# Substitutions in a minibinder against inorganic diphosphatase

The target is inorganic diphosphatase from the Bacteroidota/Chlorobiota group.

Target sequence: MAKSFTGMLPTAYSPAFLKLFARSLHWEAWEQLIRQNGWTIDRPYRSRHPLFPEIIYPIDYGYINGTRSSDGEPVDLFVGRGHRGLVGAILTIDRRRGKREVKFLYNCTAEEVYLVNGFINFDRRLLEGFLVLRYPMSSLWSDSG

Starting binder: DEVTHILMRQLFIRIIRELVKMGDIEQARIILNDYLEDFPGKGPDNWNDDDSLDRQFRELYEELLQ

Modelled complex:
């Protein structure tokens, strides 16, 4: 659940926290959940952001079927054109809504990870994103194709 | 639904325990408090002794916040 509208969110995730998150997440279990449940795309490639119409989705975005996060909404997912399965996540802080979320990066190539990061961080006063990678970027880059 | 909550709770437990191991007790307390605020139906008043994750959160709560 997001903090109350009167509370304050942390300003950023520290590098130490992001490292712990990457090391602690059950990547295999989440990957299996994505594979078993599948996903639904509701913001396809090149669609407009519903609140910031000059911002364009750089890859397909939607949610993992049959999931609910603490706020009752489905767990969000970016789906790329690669083949590596679950390659990372982006931790977001939505300052307008006072909400923290985890969005997974599935079948994203190295280039698509950079595009998603730029897309999420288009205005850091409104939305901040912090990448957490399952594999080093050098590994994703060498396998991109 | 229940799988995603289990995975997220397991994640928080691991992170908090690692922070304690590193000696960063203040950050561990902050993260535990953030969890309790985000999941009010899973706080101290609602922990079920038969649930292993609830027992682990109770242990952390007693260690860090009591």
């Amino acid at each position: 659940m997001a903090k109350s509208f009167t509370g304050m969110l942390p300003t950023a995730y520290s590098p130490a926290f992001l490292k712990l998150f990457a090391r602690s997440l059950h990547w295999e279990a989440w990957e299996q959940l994505i594979r078993q449940n599948g996903w639904t795309i509701d913001r396809p490639y090149r669609s407009r952001h519903p609140l910031f119409p000059e911002i364009i989705y750089p890859i397909d975005y939607g949610y993992i079927n049959g999931t609910r996060s603490s706020d009752g909404e489905p767990v969000d997912l970016f789906v790329g054109r690669g083949h590596r399965g679950l390659v990372g996540a982006i931790l977001t802080i939505d300052r307008r809504r006072g909400k923290r979320e985890v969005k997974f990066l599935y079948n994203c190539t190295a280039e698509e990870v950079y595009l998603v990061n730029g897309f999420i961080n288009f205005d850091r006063r409104l939305l901040e994103g912090f990448l957490v990678l399952r594999y080093p970027m050098s590994s994703l880059w060498s396998d991109s194709g | 639904d229940e799988v995603t909550h289990i995975l997220m709770r397991q994640l928080f437990i691991r992170i908090i325990r690692e922070l304690v191991k590193m000696g960063d007790i203040e950050q561990a307390r902050i993260i535990l408090n953030d969890y309790l605020e985000d999941f009010p139906g899973k706080g101290p008043d609602n922990w079920n002794d038969d649930d292993s994750l609830d027992r682990q959160f109770r242990e952390l709560y007693e260690e860090l916040l009591q």

All structures here are computed, and every verdict on binding rests on those predictions rather than on measurement.

## T4L/L11M

In the binder's first helix, Thr4 touches the target's Trp30, Thr67 and Val75 and hydrogen-bonds to its Arg68 backbone, while Leu11 meets target Phe21, Ser24 and Leu25. What happens with leucine at 4 and methionine at 11?

Result: The mutant heavily underperforms the starting design in silico and cannot be placed reliably on the target. Added bulk at 4 or a poorer fit at 11 could be responsible.

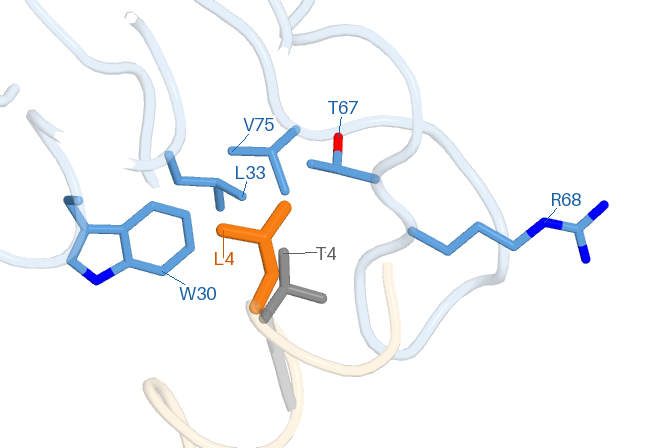
T4L on the earlier pose near target Trp30, Thr67 and Arg68, with the old side chain gray, the new one orange and target residues blue. Throughout, dashed lines are the polar contacts of just the one model drawn; some don't hold up in repeat predictions, and the text doesn't count them.

## L11I/I15M

Binder Ile15 lies a turn beyond Leu11, against target Phe17 and Phe21. Can this hydrophobic pair become isoleucine and methionine?

Result: The modelled interface deteriorates sharply, and no dependable binding mode emerges. Both replacements are nonpolar, so side-chain shape may matter here.

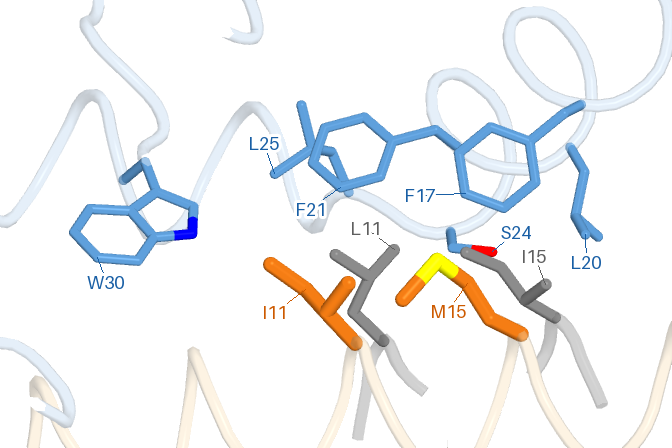
L11I/I15M with target Phe17, Phe21, Ser24 and Leu25.

## L11I

What if only binder Leu11, beside target Phe21, Ser24 and Leu25, changes to its isomer?

Result: This mutant is predicted to bind far worse, and its placement is uncertain. Isoleucine branches closer to the backbone and may fit this patch poorly. L11I alone could therefore account for the previous outcome.

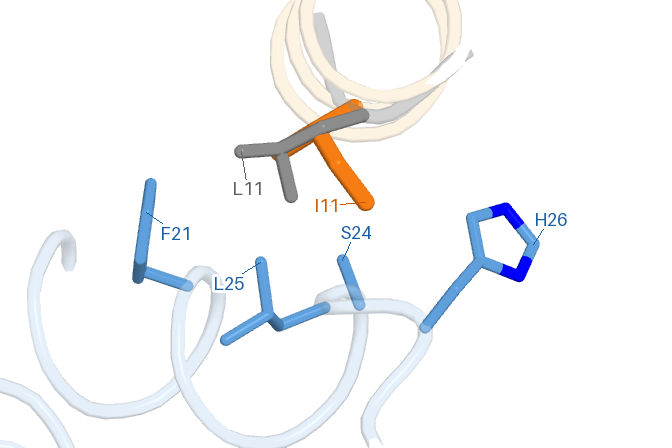
L11I with target Phe21, Ser24, Leu25 and His26.

## H5Q/L19F

Binder His5 hydrogen-bonds to the backbone of target Arg68 and Ser69, and Leu19, far along the same helix, touches target Leu20. How do glutamine and phenylalanine compare?

Result: The mutant outperforms the starting design by a wide margin in silico and becomes the current lead. Gln5 keeps the backbone bonds, while Phe19 covers target Ala16, Phe17 and Leu20. Binder Met8 gains target Ser69, though Thr4 loses target Thr67 and Arg68. The ring's broader hydrophobic contact is a plausible cause, but neither substitution is tested alone.

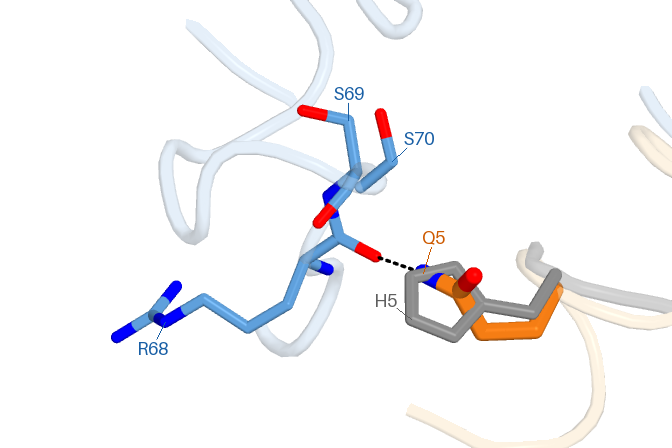
H5Q with target Arg68, Ser69 and Ser70.

## T4H/M8I

In the current lead, Thr4 and Met8 both rest against target Trp30, and Met8 also reaches target Ser69. What do histidine and isoleucine do there?

Result: The pair is predicted to be strongly deleterious, leaving no trustworthy docked arrangement. Histidine may crowd position 4, or isoleucine may lack methionine's reach.

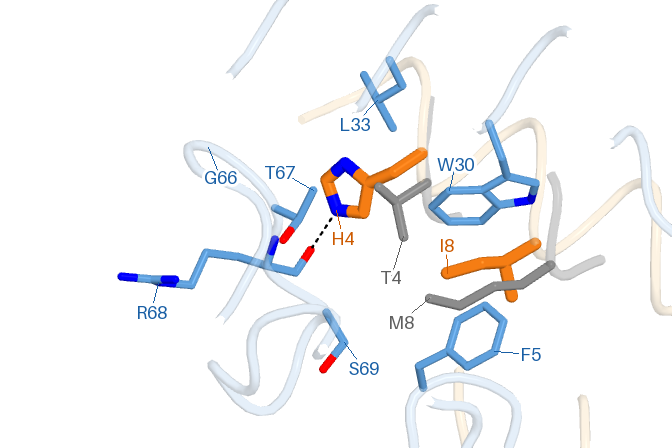
T4H/M8I with target Trp30, Thr67, Arg68 and Ser69.

## R14M/F39R

Binder Arg14 lies against target Ser24 and hydrogen-bonds to target His26, while Phe39, in a binder loop, touches target Ser70. What follows from methionine at 14 and arginine at 39?

Result: The combination is predicted to be neutral, so the current lead stays. Met14 retains Ser24 but loses His26, and Arg39 still meets Ser70. Binder Glu18 loses its salt bridge to target Arg23, while new nonpolar contacts, including binder Phe12 with target Phe17, may compensate.

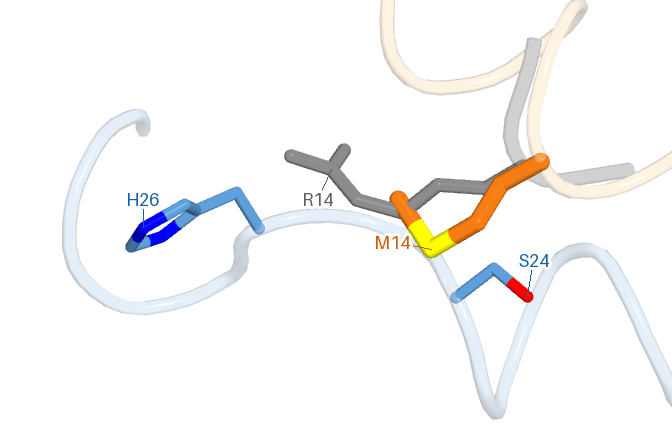
R14M with target Ser24 and His26.

## I15S

The current lead's Ile15 sits among target Phe17, Leu20 and Phe21. Can a small, polar serine take its place?

Result: The modelled interface deteriorates greatly. The binder docks differently, with Ser15 now beside target Trp30. Serine probably offers too little nonpolar surface to hold the original patch.

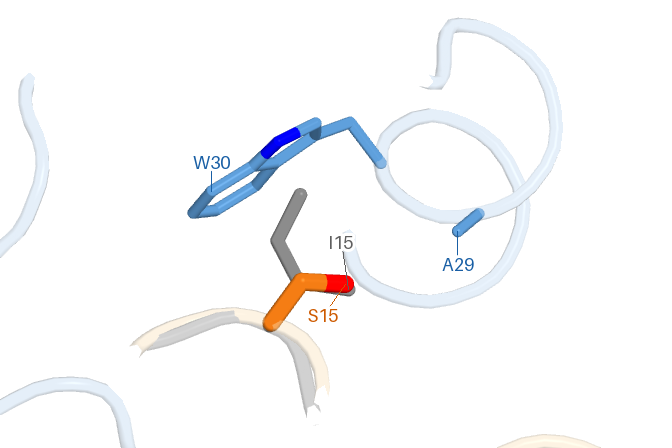
I15S near target Ala29 and Trp30, with the old binder laid onto the new pose.

## L11I with H5Q/L19F

Leu11 in the current lead contacts target Phe5 as well as Phe21, Ser24 and Leu25. How does isoleucine fare in this setting?

Result: Binding is again predicted to be far worse, with no well-defined complex. H5Q/L19F apparently cannot offset the changed shape at 11.

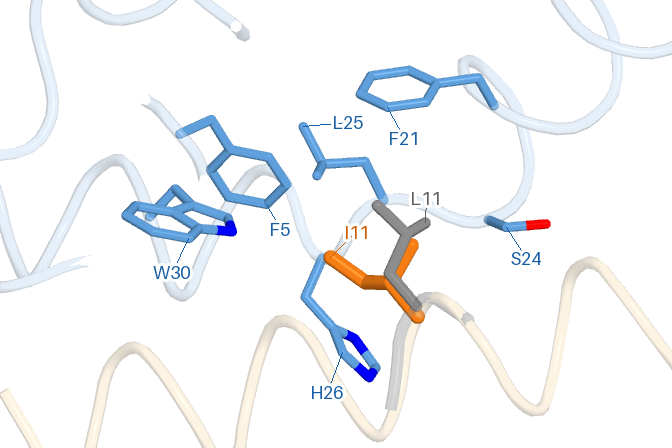
L11I on the earlier pose, with target Phe5, Phe21, Ser24 and Leu25.

## R14S/I15V

Binder Arg14 reaches target Ser24 and His26, and Ile15 meets target Phe17, Leu20 and Phe21. What if both are shortened?

Result: The mutant substantially underperforms the current lead in silico. The binder shifts, Ser14 only grazes Ser24, and Val15 keeps just Phe17. Since R14M/F39R tolerates losing His26, reduced packing seems a likelier cause than the missing hydrogen bond.

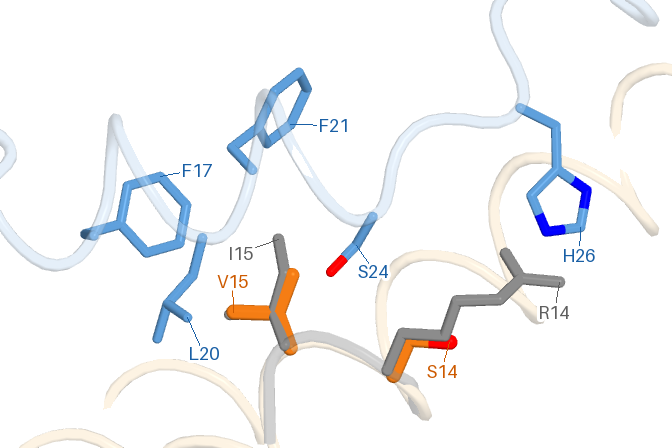
R14S/I15V with target Phe17, Leu20, Phe21, Ser24 and His26.

## R14Q/I15E

Can glutamine replace binder Arg14 beside target Ser24 and His26, while glutamate replaces Ile15 on the target's hydrophobic patch?

Result: A large drop in binding is predicted. In a shifted pose, Gln14 hydrogen-bonds to His26 and the Ser24 backbone. Glu15 still touches Phe17, hydrogen-bonds to target Tyr13 and forms a salt bridge with target Arg100. These polar gains seemingly cannot repay the lost contacts of position 15 with Leu20 and Phe21, and of binder Thr4 with target Trp30.

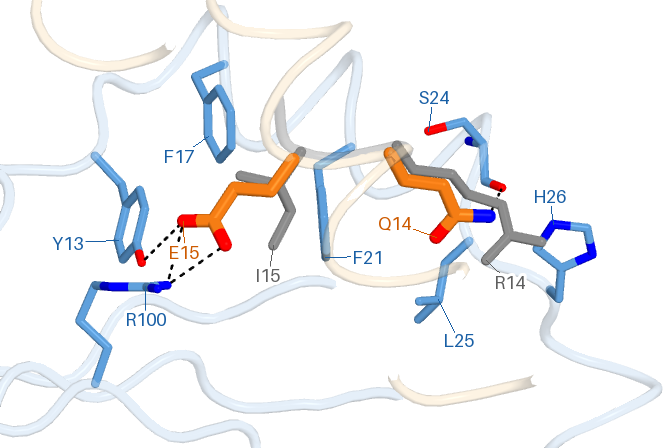
R14Q/I15E with target Tyr13, Phe17, His26 and Arg100, the old binder laid onto the new pose.

## F12N/R14V

Binder Phe12 touches the target's Met8, and Arg14 engages target Ser24 and His26. What is the effect of asparagine and valine?

Result: The modelled interface deteriorates severely, and the binder's position is unresolved. An aromatic ring and a long side chain disappear together, and both replacements are less favorable in helices, so either could contribute.

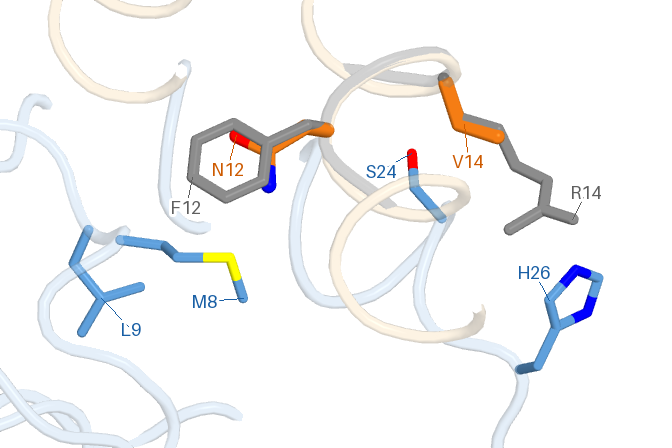
F12N/R14V on the earlier pose, with target Met8, Leu9, Ser24 and His26.

## I15T/I31V

Ile15 and Ile31, the latter in the binder's second helix, share contact with target Phe17. Can threonine and valine stand in?

Result: In silico the mutant underperforms by a long way and finds no convincing placement. Both substitutions remove nonpolar surface near Phe17. I15T is the natural suspect given I15S, although I31V may contribute.

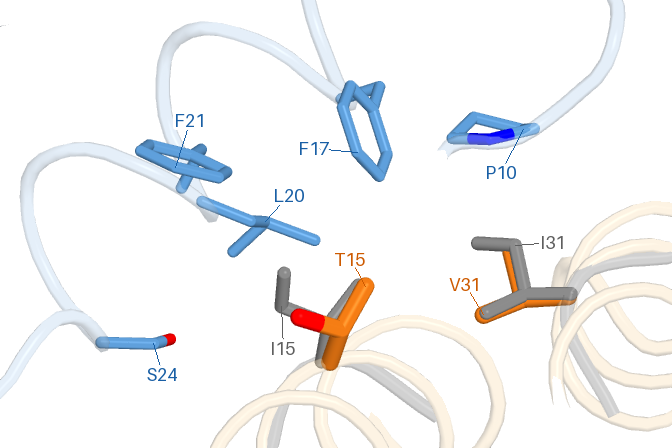
I15T/I31V on the earlier pose, with target Phe17, Leu20 and Phe21.

## T4S

Thr4 in the current lead touches target Trp30. What does removing its methyl group do?

Result: The substitution is predicted to be beneficial, and this mutant becomes the current lead. The pose shifts, and Ser4 keeps Trp30 while recovering target Thr67 and the hydrogen bond to the Arg68 backbone. Binder Asp1 and Gln5 lose their bonds to that backbone, though Glu2 and Gln5 now lie against Arg68. A smaller residue may settle more easily beside this target loop, consistent with the outcomes of the leucine and histidine mutants.

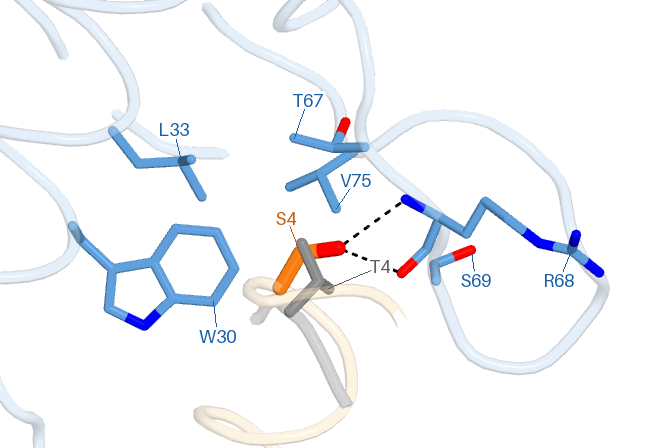
T4S with target Trp30, Thr67, Arg68 and Ser69.

## L36F

Leu36, in the binder's second helix, has no consistent contact with the target. Does phenylalanine change anything?

Result: The modelled interface is essentially unchanged, and the current lead is kept. Phe36 makes no lasting contact either, which probably explains the indifference.

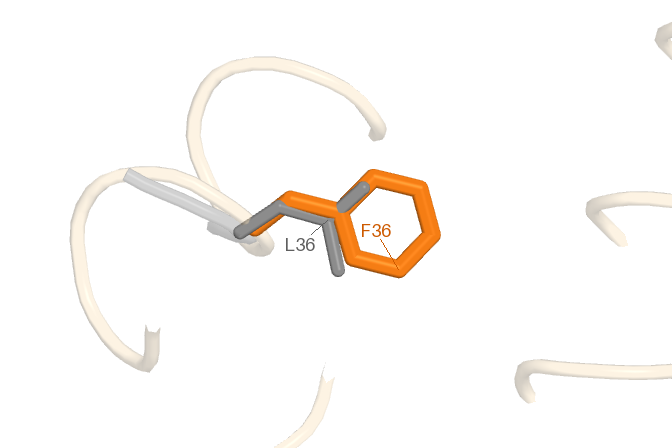
L36F, with no target residue close enough to be drawn.

## W47F

Trp47, in a binder loop, also lacks a regular partner on the target. What about a smaller aromatic ring?

Result: Predicted binding stays about level, and the substitution is not kept. Phe47 likewise stays clear of the target. Binder Gln5 loses its bond to target Ser69 and Phe39 leaves target Ser70, apparently at little cost.

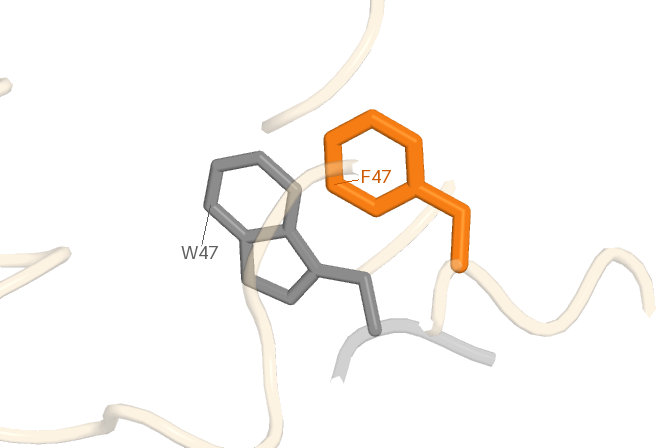
W47F, with no target residue near enough to appear.

## M8F/L11V

Binder Met8 now touches target Trp30, Val102 and Phe104, while Leu11 meets target Phe21, Ser24 and Leu25. What if the first grows and the second shrinks?

Result: The pair is predicted to be neutral and is not carried forward. Phe8 adds target Ser69 and Val75, Val11 keeps leucine's partners, and binder Gln10 hydrogen-bonds to target His26. The larger ring may offset the smaller valine. Valine branches like isoleucine, so branching alone cannot explain L11I, and the contacts leave the difference unexplained.

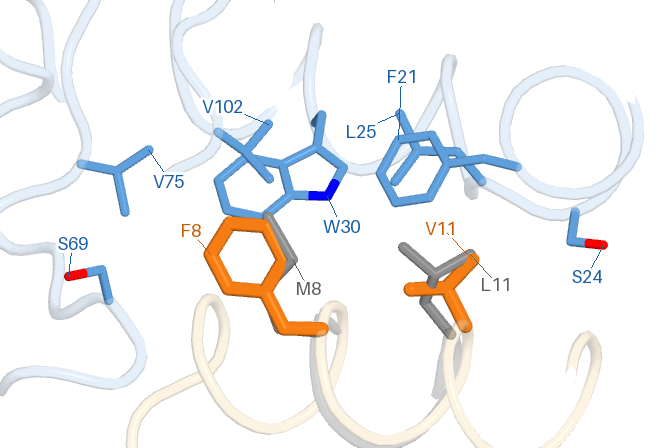
M8F/L11V with target Phe21, Leu25, Trp30, Val75 and Val102.

## E2S/D34M

Glu2, near the binder's N-terminus, touches target Arg68, and Asp34 in the second helix forms a salt bridge with target Arg100. What happens when serine and methionine remove both charges?

Result: The mutant outperforms the current lead in silico and replaces it. Ser2 hardly reaches Arg68, but Met34 lies against target Pro10, Tyr13 and Arg100, and binder Gln27 gains a hydrogen bond to target Ser14. Binder Met8 loses target Val102 and Phe104. Methionine's wider nonpolar contact may outweigh the lost salt bridge, though its effect cannot be separated from E2S.

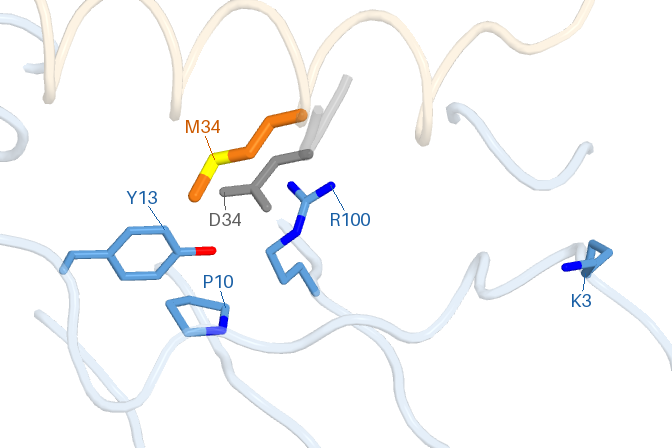
D34M with target Lys3, Pro10, Tyr13 and Arg100.

## What does this target want from a binder?

The best design carries E2S/T4S/H5Q/L19F/D34M and is predicted, with a confidently modelled interface, to bind far better than the starting design.

Final binder: DSVSQILMRQLFIRIIREFVKMGDIEQARIILNMYLEDFPGKGPDNWNDDDSLDRQFRELYEELLQ

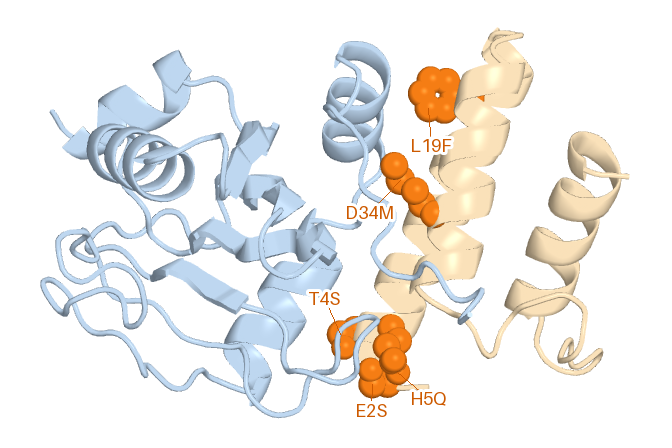
The final complex, with the target pale blue, the binder pale orange and side chains that differ from the start as orange spheres.

The predictions favor a hydrophobic face on the binder's first helix. Leu11, Ile15 and Phe19 cover the target's Phe17, Leu20, Phe21 and Leu25, supported by Ile31 from the second helix, while Leu7 and Met8 meet target Trp30. Beside the target's Thr67–Ser69 loop, they favor a small serine at 4, with Gln5 also hydrogen-bonding to the backbone.

Long side chains, arginine or methionine, appear to suit position 14. Methionine at 34, introduced with E2S, suits the surface around target Pro10 and Tyr13, while binder Glu37 and Asp38 pair with target Arg100. The substitutions tried at 36 and 47 make little difference.

The models argue against isoleucine at 11 and smaller or polar residues at 15. With less certainty, since they come only in pairs, they also disfavor bulk at 4, short side chains at 14 and the loss of Phe12.